# Substitutions in a minibinder against an anti-sigma factor antagonist

The target is an anti-sigma factor antagonist from Actinomycetota, or possibly one domain of it.

Target sequence: MEVAKYMQGAVTVIALDGELDSSTAPRVHEQLGDLVPPRGLVLIDLGRTSYMSSAGLRVLLLVYRQAQANGARLALACAPPDVREVMAATGFLGFFTVTDTLAEGLAALEP

Starting binder, 77 residues: SEAERQAALNEVFRLIWEAFRVADRLGEVPAERIRRELEEIRRRIEETLEKLEGFPAVYQFLRELAEQIMADLFGEL

Structure prediction before any mutation:
């Protein structure tokens, strides 16, 4: 339930640590909204995201909407197998850049 | 079939993005018009979700997601 930010080159990396569900989603949404730079490059690191519900996917959709509106590019990386399986089964992967590793996510955001 | 399932999945997300674009016009277009357009999109999402009733886990997950998103957008009005 922790949100951490650091820079990797020009990319703002935001790591989500814990469960992303209906109880945690409102705070995570608020924090992500504050951390996504306009016209920036953002990578959300899901490597320590142990669970994600529909409320969590809602947050990711809303953050992506904000990024699109502000000209930012957003990718997701390192989703654990259970989280990734849900993303694949629901069609989520077809609408976002989602990579297996942090390095792949960084590469996907390079111009 | 799997093709029909994938087409319905794609359409739900396409409709969600259309709803985002409609809601983003608040302040440029009267809220009443936005409400009417969002109501139509919600009906189309509901119709599309019916095609997924044969896939219960996917159906339930997307229904919850779409309901939450649409409630957010109506709340912006």

The site spans helices and loops. Target Leu57, Leu61, Leu62, Val86, Phe92 and Phe95 offer hydrophobic surface, alongside polar Ser54 and Thr90 and positively charged Arg58 and Arg65. All structures and binding effects here are computed, not measured. Each round is compared with the reference, the best design so far.

## Phe20Met

Problem: What does methionine do in place of Phe20 in binder helix 1?

Solution: Predicted affinity is about unchanged, so the start remains the reference. Methionine keeps the ring's contacts with target Leu61 and Arg65 but not Leu62, suggesting that a slimmer hydrophobic residue suffices.

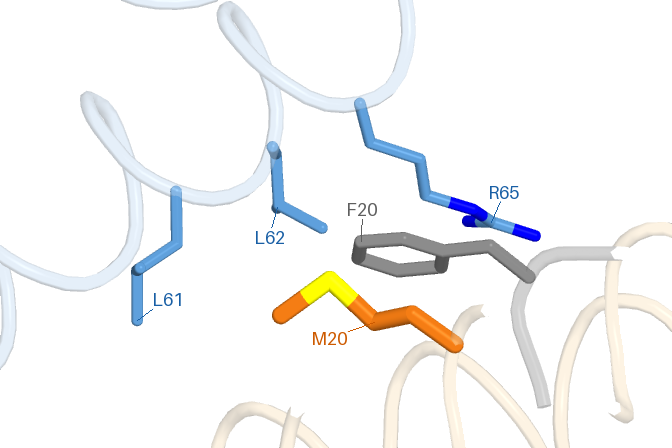
Phe20Met, with the old side chain gray, the new one orange, and target Leu61, Leu62 and Arg65 blue. These views use one predicted model apiece and draw its polar contacts as dashes; the discussion ignores those that don't recur across predictions.

## Leu65Asn/Leu73Trp

Problem: What if two leucines in binder helix 3 become asparagine and tryptophan?

Solution: Predicted affinity falls sharply, and no reliable complex emerges. Leu65 lies against target Leu57, Arg58 and Leu61, whereas Leu73 only grazes target Arg65. The polar asparagine is the likelier cause, though neither substitution is isolated.

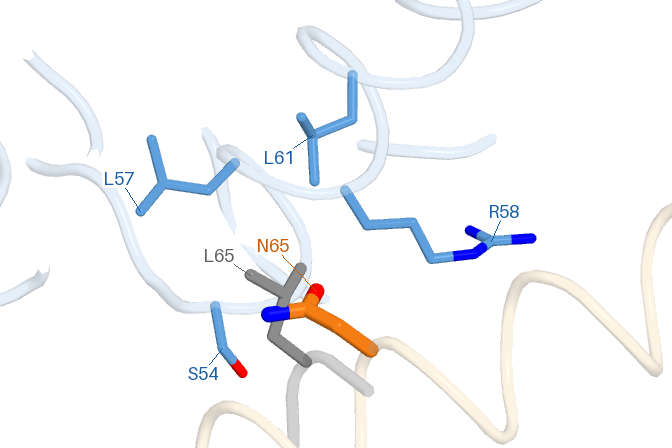
Leu65Asn overlaid on the earlier pose, near target Leu57, Arg58 and Leu61.

## Phe13Arg

Problem: How does arginine compare with Phe13 in helix 1?

Solution: It is predicted to boost binding greatly, and this variant becomes the reference. Arginine gives up target Leu61, still touches Phe92 and Phe95, and hydrogen-bonds to the Gly91 backbone. Its long stem probably replaces some of the ring's packing while its tip anchors the target loop.

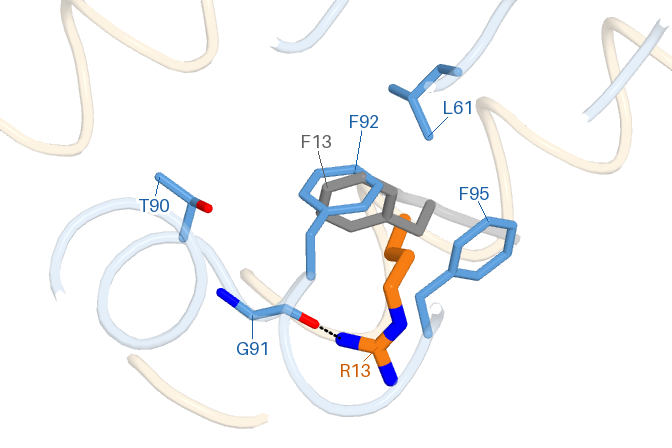
Phe13Arg with target Leu61, Gly91, Phe92 and Phe95.

## Trp17Ala/Pro30Ser

Problem: What follows from alanine at 17 in helix 1 and serine at loop position 30?

Solution: The predicted effect is negative. Trp17 covers target Tyr64, Arg65, Gln68 and Phe95, while alanine scarcely reaches Phe95. Position 30 has no lasting target contact either way, so lost packing is plausible, but an effect of the loop cannot be excluded.

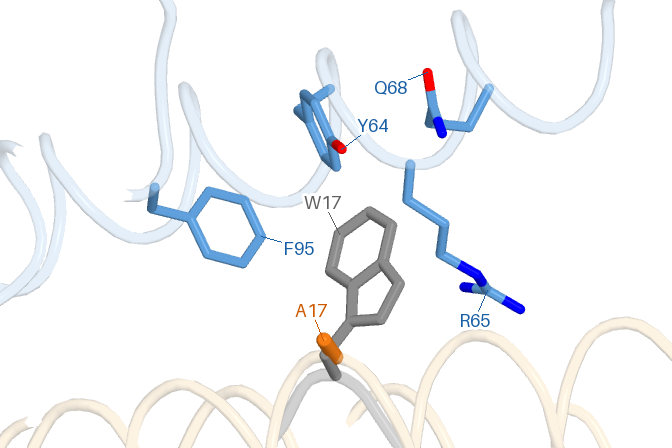
Trp17Ala with target Tyr64, Arg65, Gln68 and Phe95.

## Leu65Gln

Problem: How does glutamine fare at 65 in helix 3?

Solution: Predicted affinity is far lower, and the binder cannot be placed with confidence. Leucine nestles among target Leu57, Arg58, Leu61 and Phe92, where an amide would probably shed water without finding hydrogen-bond partners.

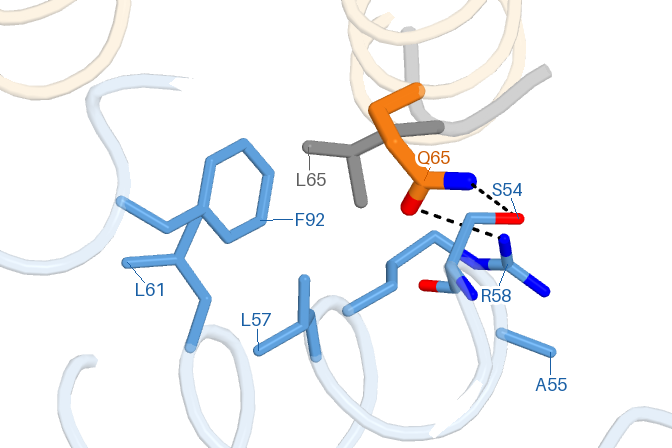
Leu65Gln with target Leu57, Arg58, Leu61 and Phe92.

## Leu73Glu

Problem: What does a negative charge do at 73 in helix 3?

Solution: It is expected to reduce affinity. Glutamate turns a marginal contact with target Arg65 into a salt bridge, but binder Glu76 loses its own bridge to that arginine, and binder Phe20 leaves target Leu61. The new pairing seems merely to displace an existing one.

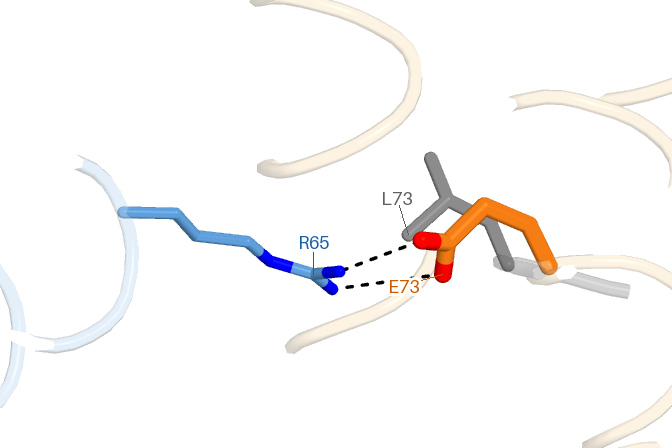
Leu73Glu with target Arg65.

## Arg13Trp

Problem: What if tryptophan replaces Arg13 in helix 1?

Solution: Predicted affinity falls. The ring adds packing, including on target Leu61 and Phe96, and hydrogen-bonds to the backbone of Thr90 instead of Gly91. Binder Leu65 also loses target Phe92. Broader contact apparently does not make up for arginine's fit.

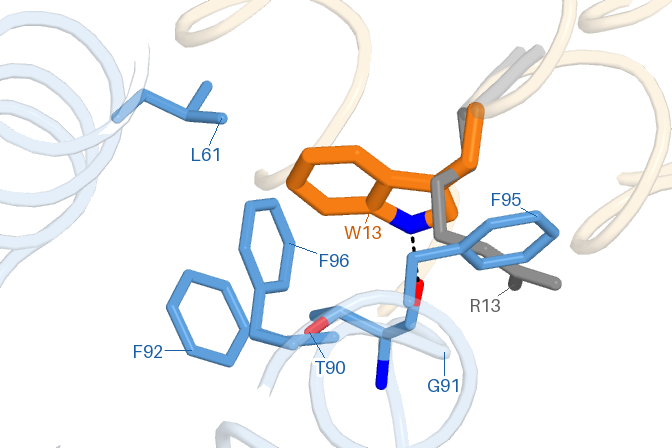
Arg13Trp with target Leu61, Thr90, Gly91, Phe92 and Phe96.

## Asp24Trp/Ile69Trp

Problem: How do tryptophans at 24 in helix 1 and 69 in helix 3 fare?

Solution: They are predicted to diminish binding severely, leaving no dependable bound model. In the reference, Asp24 forms a salt bridge with target Arg65 and Ile69 touches target Leu61. Lost charge pairing, crowding or both could be responsible.

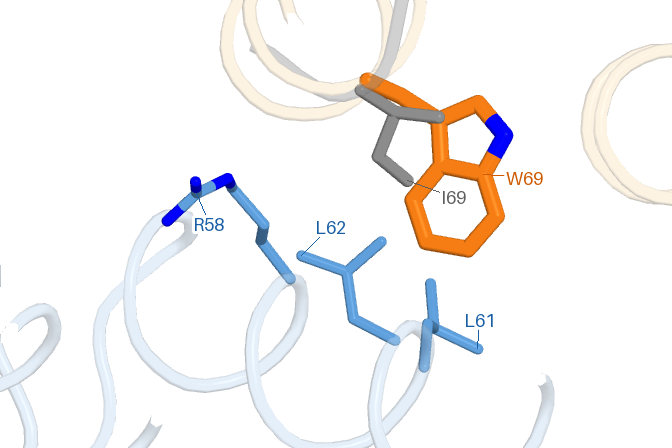
Ile69Trp overlaid on the earlier pose, near target Arg58, Leu61 and Leu62.

## Phe61Asn

Problem: What happens when Phe61 in helix 3 becomes asparagine?

Solution: The predicted effect is strongly negative. Phenylalanine spans target Ser53, Ser54, Leu57, Val86 and Thr90, while asparagine only brushes Thr90. Hydrogen bonds from binder Arg13 and Glu64 also vanish, suggesting that the ring seats the wider interface.

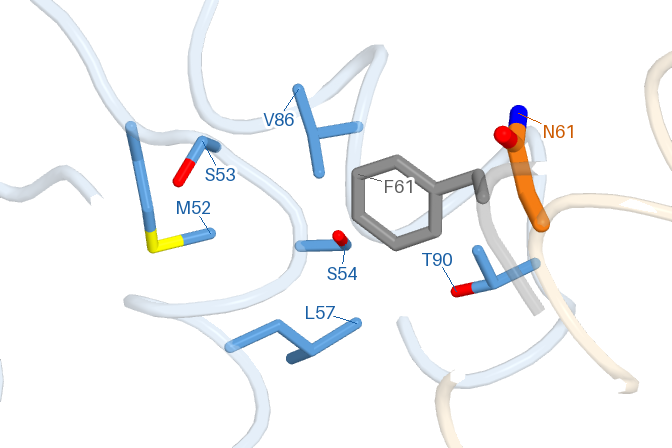
Phe61Asn with target Ser53, Ser54, Leu57, Val86 and Thr90.

## Leu62Thr

Problem: How does threonine compare with Leu62 in helix 3?

Solution: Predicted affinity is much lower. Packing against target Thr90 dwindles, a small change that hardly explains so large an effect. Threonine's weaker preference for helices may contribute.

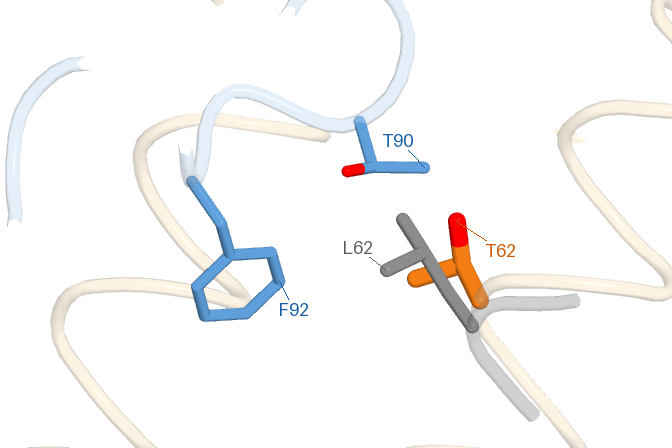
Leu62Thr with target Thr90 and Phe92.

## Gln68Trp

Problem: What does tryptophan do in place of binder Gln68 in helix 3?

Solution: It is predicted to diminish binding. The ring keeps target Arg58 and adds Ala55, but glutamine's hydrogen bond to target Ser54 disappears. The rigid ring may offer too little in return for leaving that serine.

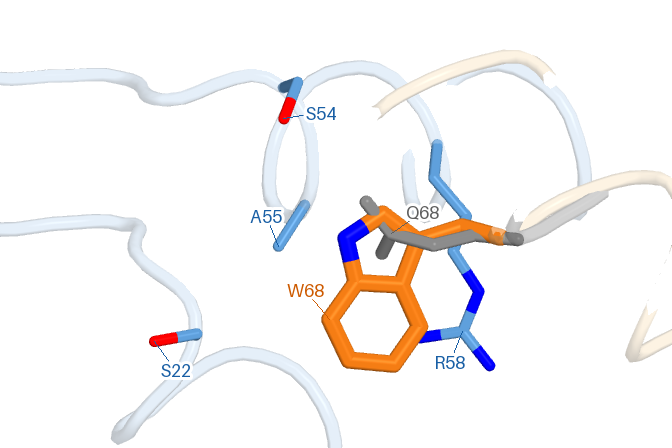
Gln68Trp with target Ser54, Ala55 and Arg58.

## Phe20Met/Gln68Met

Problem: What about methionines at both 20 in helix 1 and 68 in helix 3?

Solution: Predicted affinity rises, and both join Arg13 in the reference. Met68 lacks glutamine's hydrogen bond but lies along target Ser54, Ala55 and Arg58. Met20 releases target Leu62, which binder Ile69 picks up. Since Phe20Met alone is neutral in the starting design, flexible packing by Met68 is the likelier contributor, though it is not tested separately.

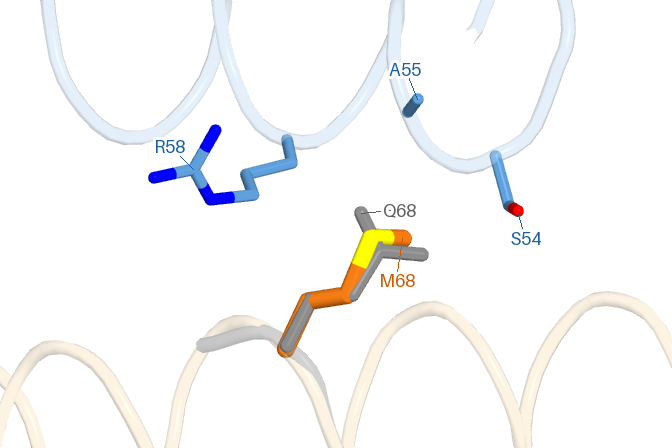
Gln68Met with target Ser54, Ala55 and Arg58.

## Phe61Trp

Problem: How does a larger aromatic ring fare at 61 in helix 3?

Solution: Predicted affinity falls steeply. Tryptophan meets the same target residues as phenylalanine, so the contacts do not explain the result. The space may suit only the smaller ring.

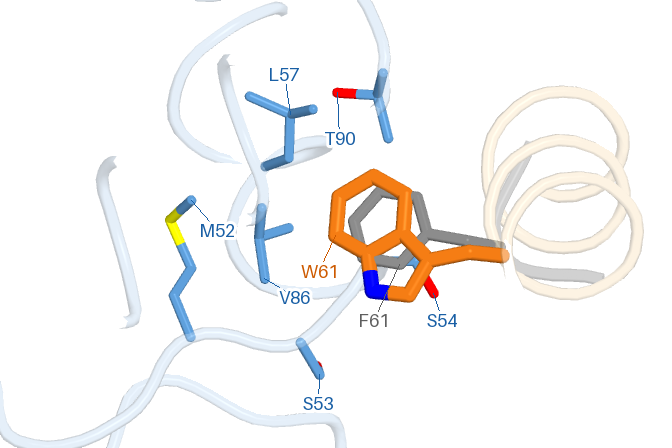
Phe61Trp with target Ser53, Ser54, Leu57, Val86 and Thr90.

## Arg13Trp alongside Met20 and Met68

Problem: What does tryptophan at 13 do with both methionines present?

Solution: Predicted affinity is lower. Again the backbone hydrogen bond moves from target Gly91 to Thr90, and binder Leu65 loses target Phe92. New contacts from binder Trp17 and Ile69 to target Leu61 apparently do not compensate.

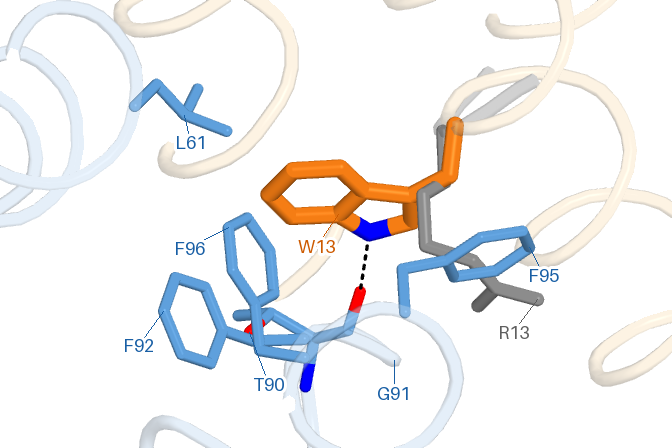
Arg13Trp with target Leu61, Thr90, Gly91 and Phe92.

## Arg13Gln/Met68Glu

Problem: What follows from glutamine at 13 in helix 1 and glutamate at 68 in helix 3?

Solution: The pair is expected to reduce affinity greatly. Gln13 touches target Gly91 and Phe92 but loses Phe95 and the backbone hydrogen bond. Glu68 leaves target Ser54 and Ala55 and hardly meets Arg58, despite their opposite charges. Either loss could matter.

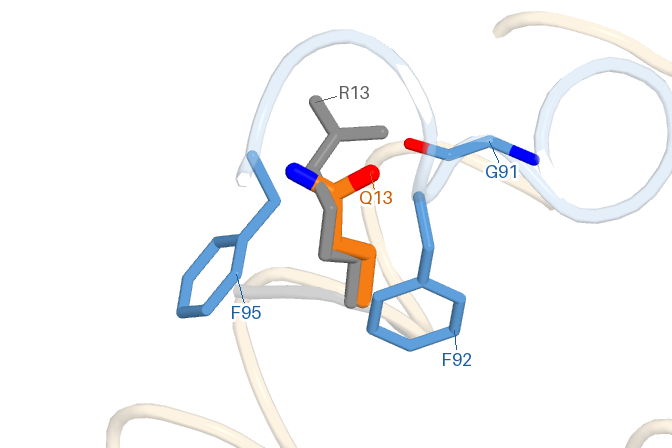
Arg13Gln with target Gly91, Phe92 and Phe95.

## Leu9Ala

Problem: What if Leu9 in helix 1 becomes alanine?

Solution: This is expected to enhance affinity, and Ala9 enters the reference. Alanine still touches target Thr90, while binder Gln6 gains a hydrogen bond to the target Ala88 backbone. Binder Met20 and Ile69 gain target Leu62 and Leu61, respectively. The smaller side chain may let the helix settle more closely.

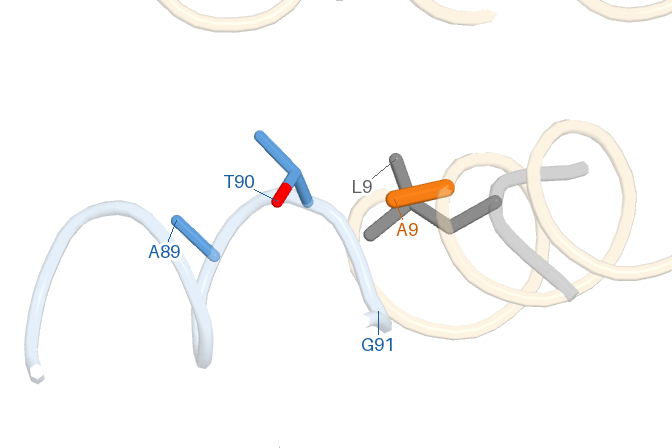
Leu9Ala with target Ala89, Thr90 and Gly91.

## Trp17Ala/Glu53Arg

Problem: How does alanine at 17 fare together with arginine at 53 in helix 2?

Solution: Predicted affinity holds roughly steady, and the reference stays. Alanine keeps target Phe95 but loses Leu61, Tyr64, Arg65 and Gln68, while binder position 53 makes no persistent contact. The contacts do not explain this tolerance. Trp17's value may depend on the surrounding design, or the accompanying substitutions may account for the differing results.

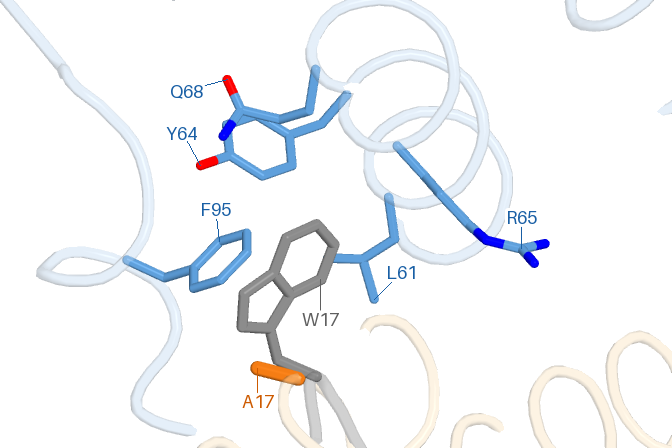
Trp17Ala with target Leu61, Tyr64, Arg65, Gln68 and Phe95.

## Leu65Tyr

Problem: What does tyrosine do at 65 in helix 3?

Solution: The predicted effect is strongly negative, with no trustworthy bound arrangement. Leucine fits against target Leu57, Arg58 and Phe92, where tyrosine's bulk and hydroxyl are probably hard to accommodate.

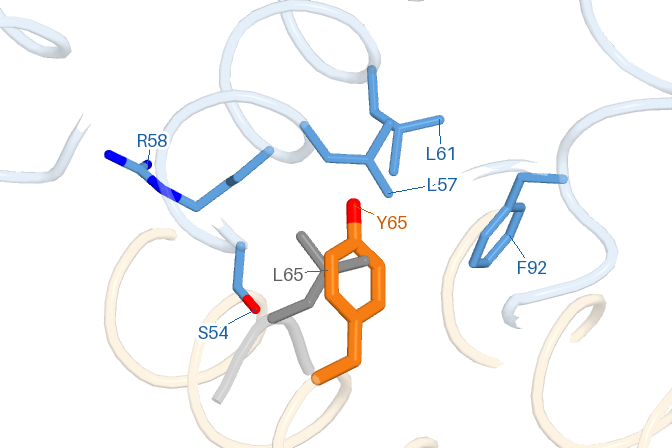
Leu65Tyr with target Leu57, Arg58, Leu61 and Phe92.

## Leu9Ala/Phe13Arg/Phe20Met/Gln68Met

The best design overall carries these four substitutions. Its predicted affinity is far higher than the start's, and its interface is modelled with confidence.

Final sequence: SEAERQAAANEVRRLIWEAMRVADRLGEVPAERIRRELEEIRRRIEETLEKLEGFPAVYQFLRELAEMIMADLFGEL

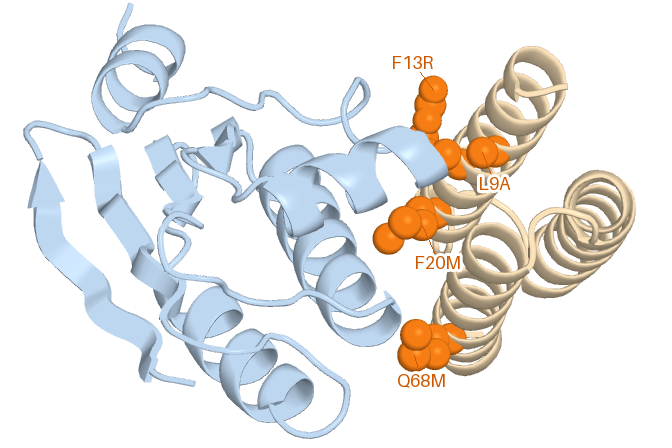
The whole final complex, with the target pale blue, the binder pale orange and side chains that differ from the start as orange spheres.

## What this target wants from a binder

In binder helix 3, the predictions favor closely fitted hydrophobic side chains: Phe61 against target Leu57, Val86 and Thr90, Leu62 against target Thr90, and Leu65 against target Leu57 and Phe92. Flexible methionine appears to suit binder position 68.

In helix 1, they favor small Ala9 and especially Arg13, which combines packing with a hydrogen bond to the target Gly91 backbone. Position 20 accepts phenylalanine or methionine, and the need for Trp17 is uncertain. The best model also pairs binder Asp24 and Glu76 with target Arg65, binder Asp72 with target Arg58, and binder Glu64 with target Ser54, though none is tested alone.

The predictions argue against polar residues at binder positions 61, 62 and 65, larger rings at 61 or 65, tryptophan at 13 or 68, and a glutamate at 73 that competes for an already paired target arginine.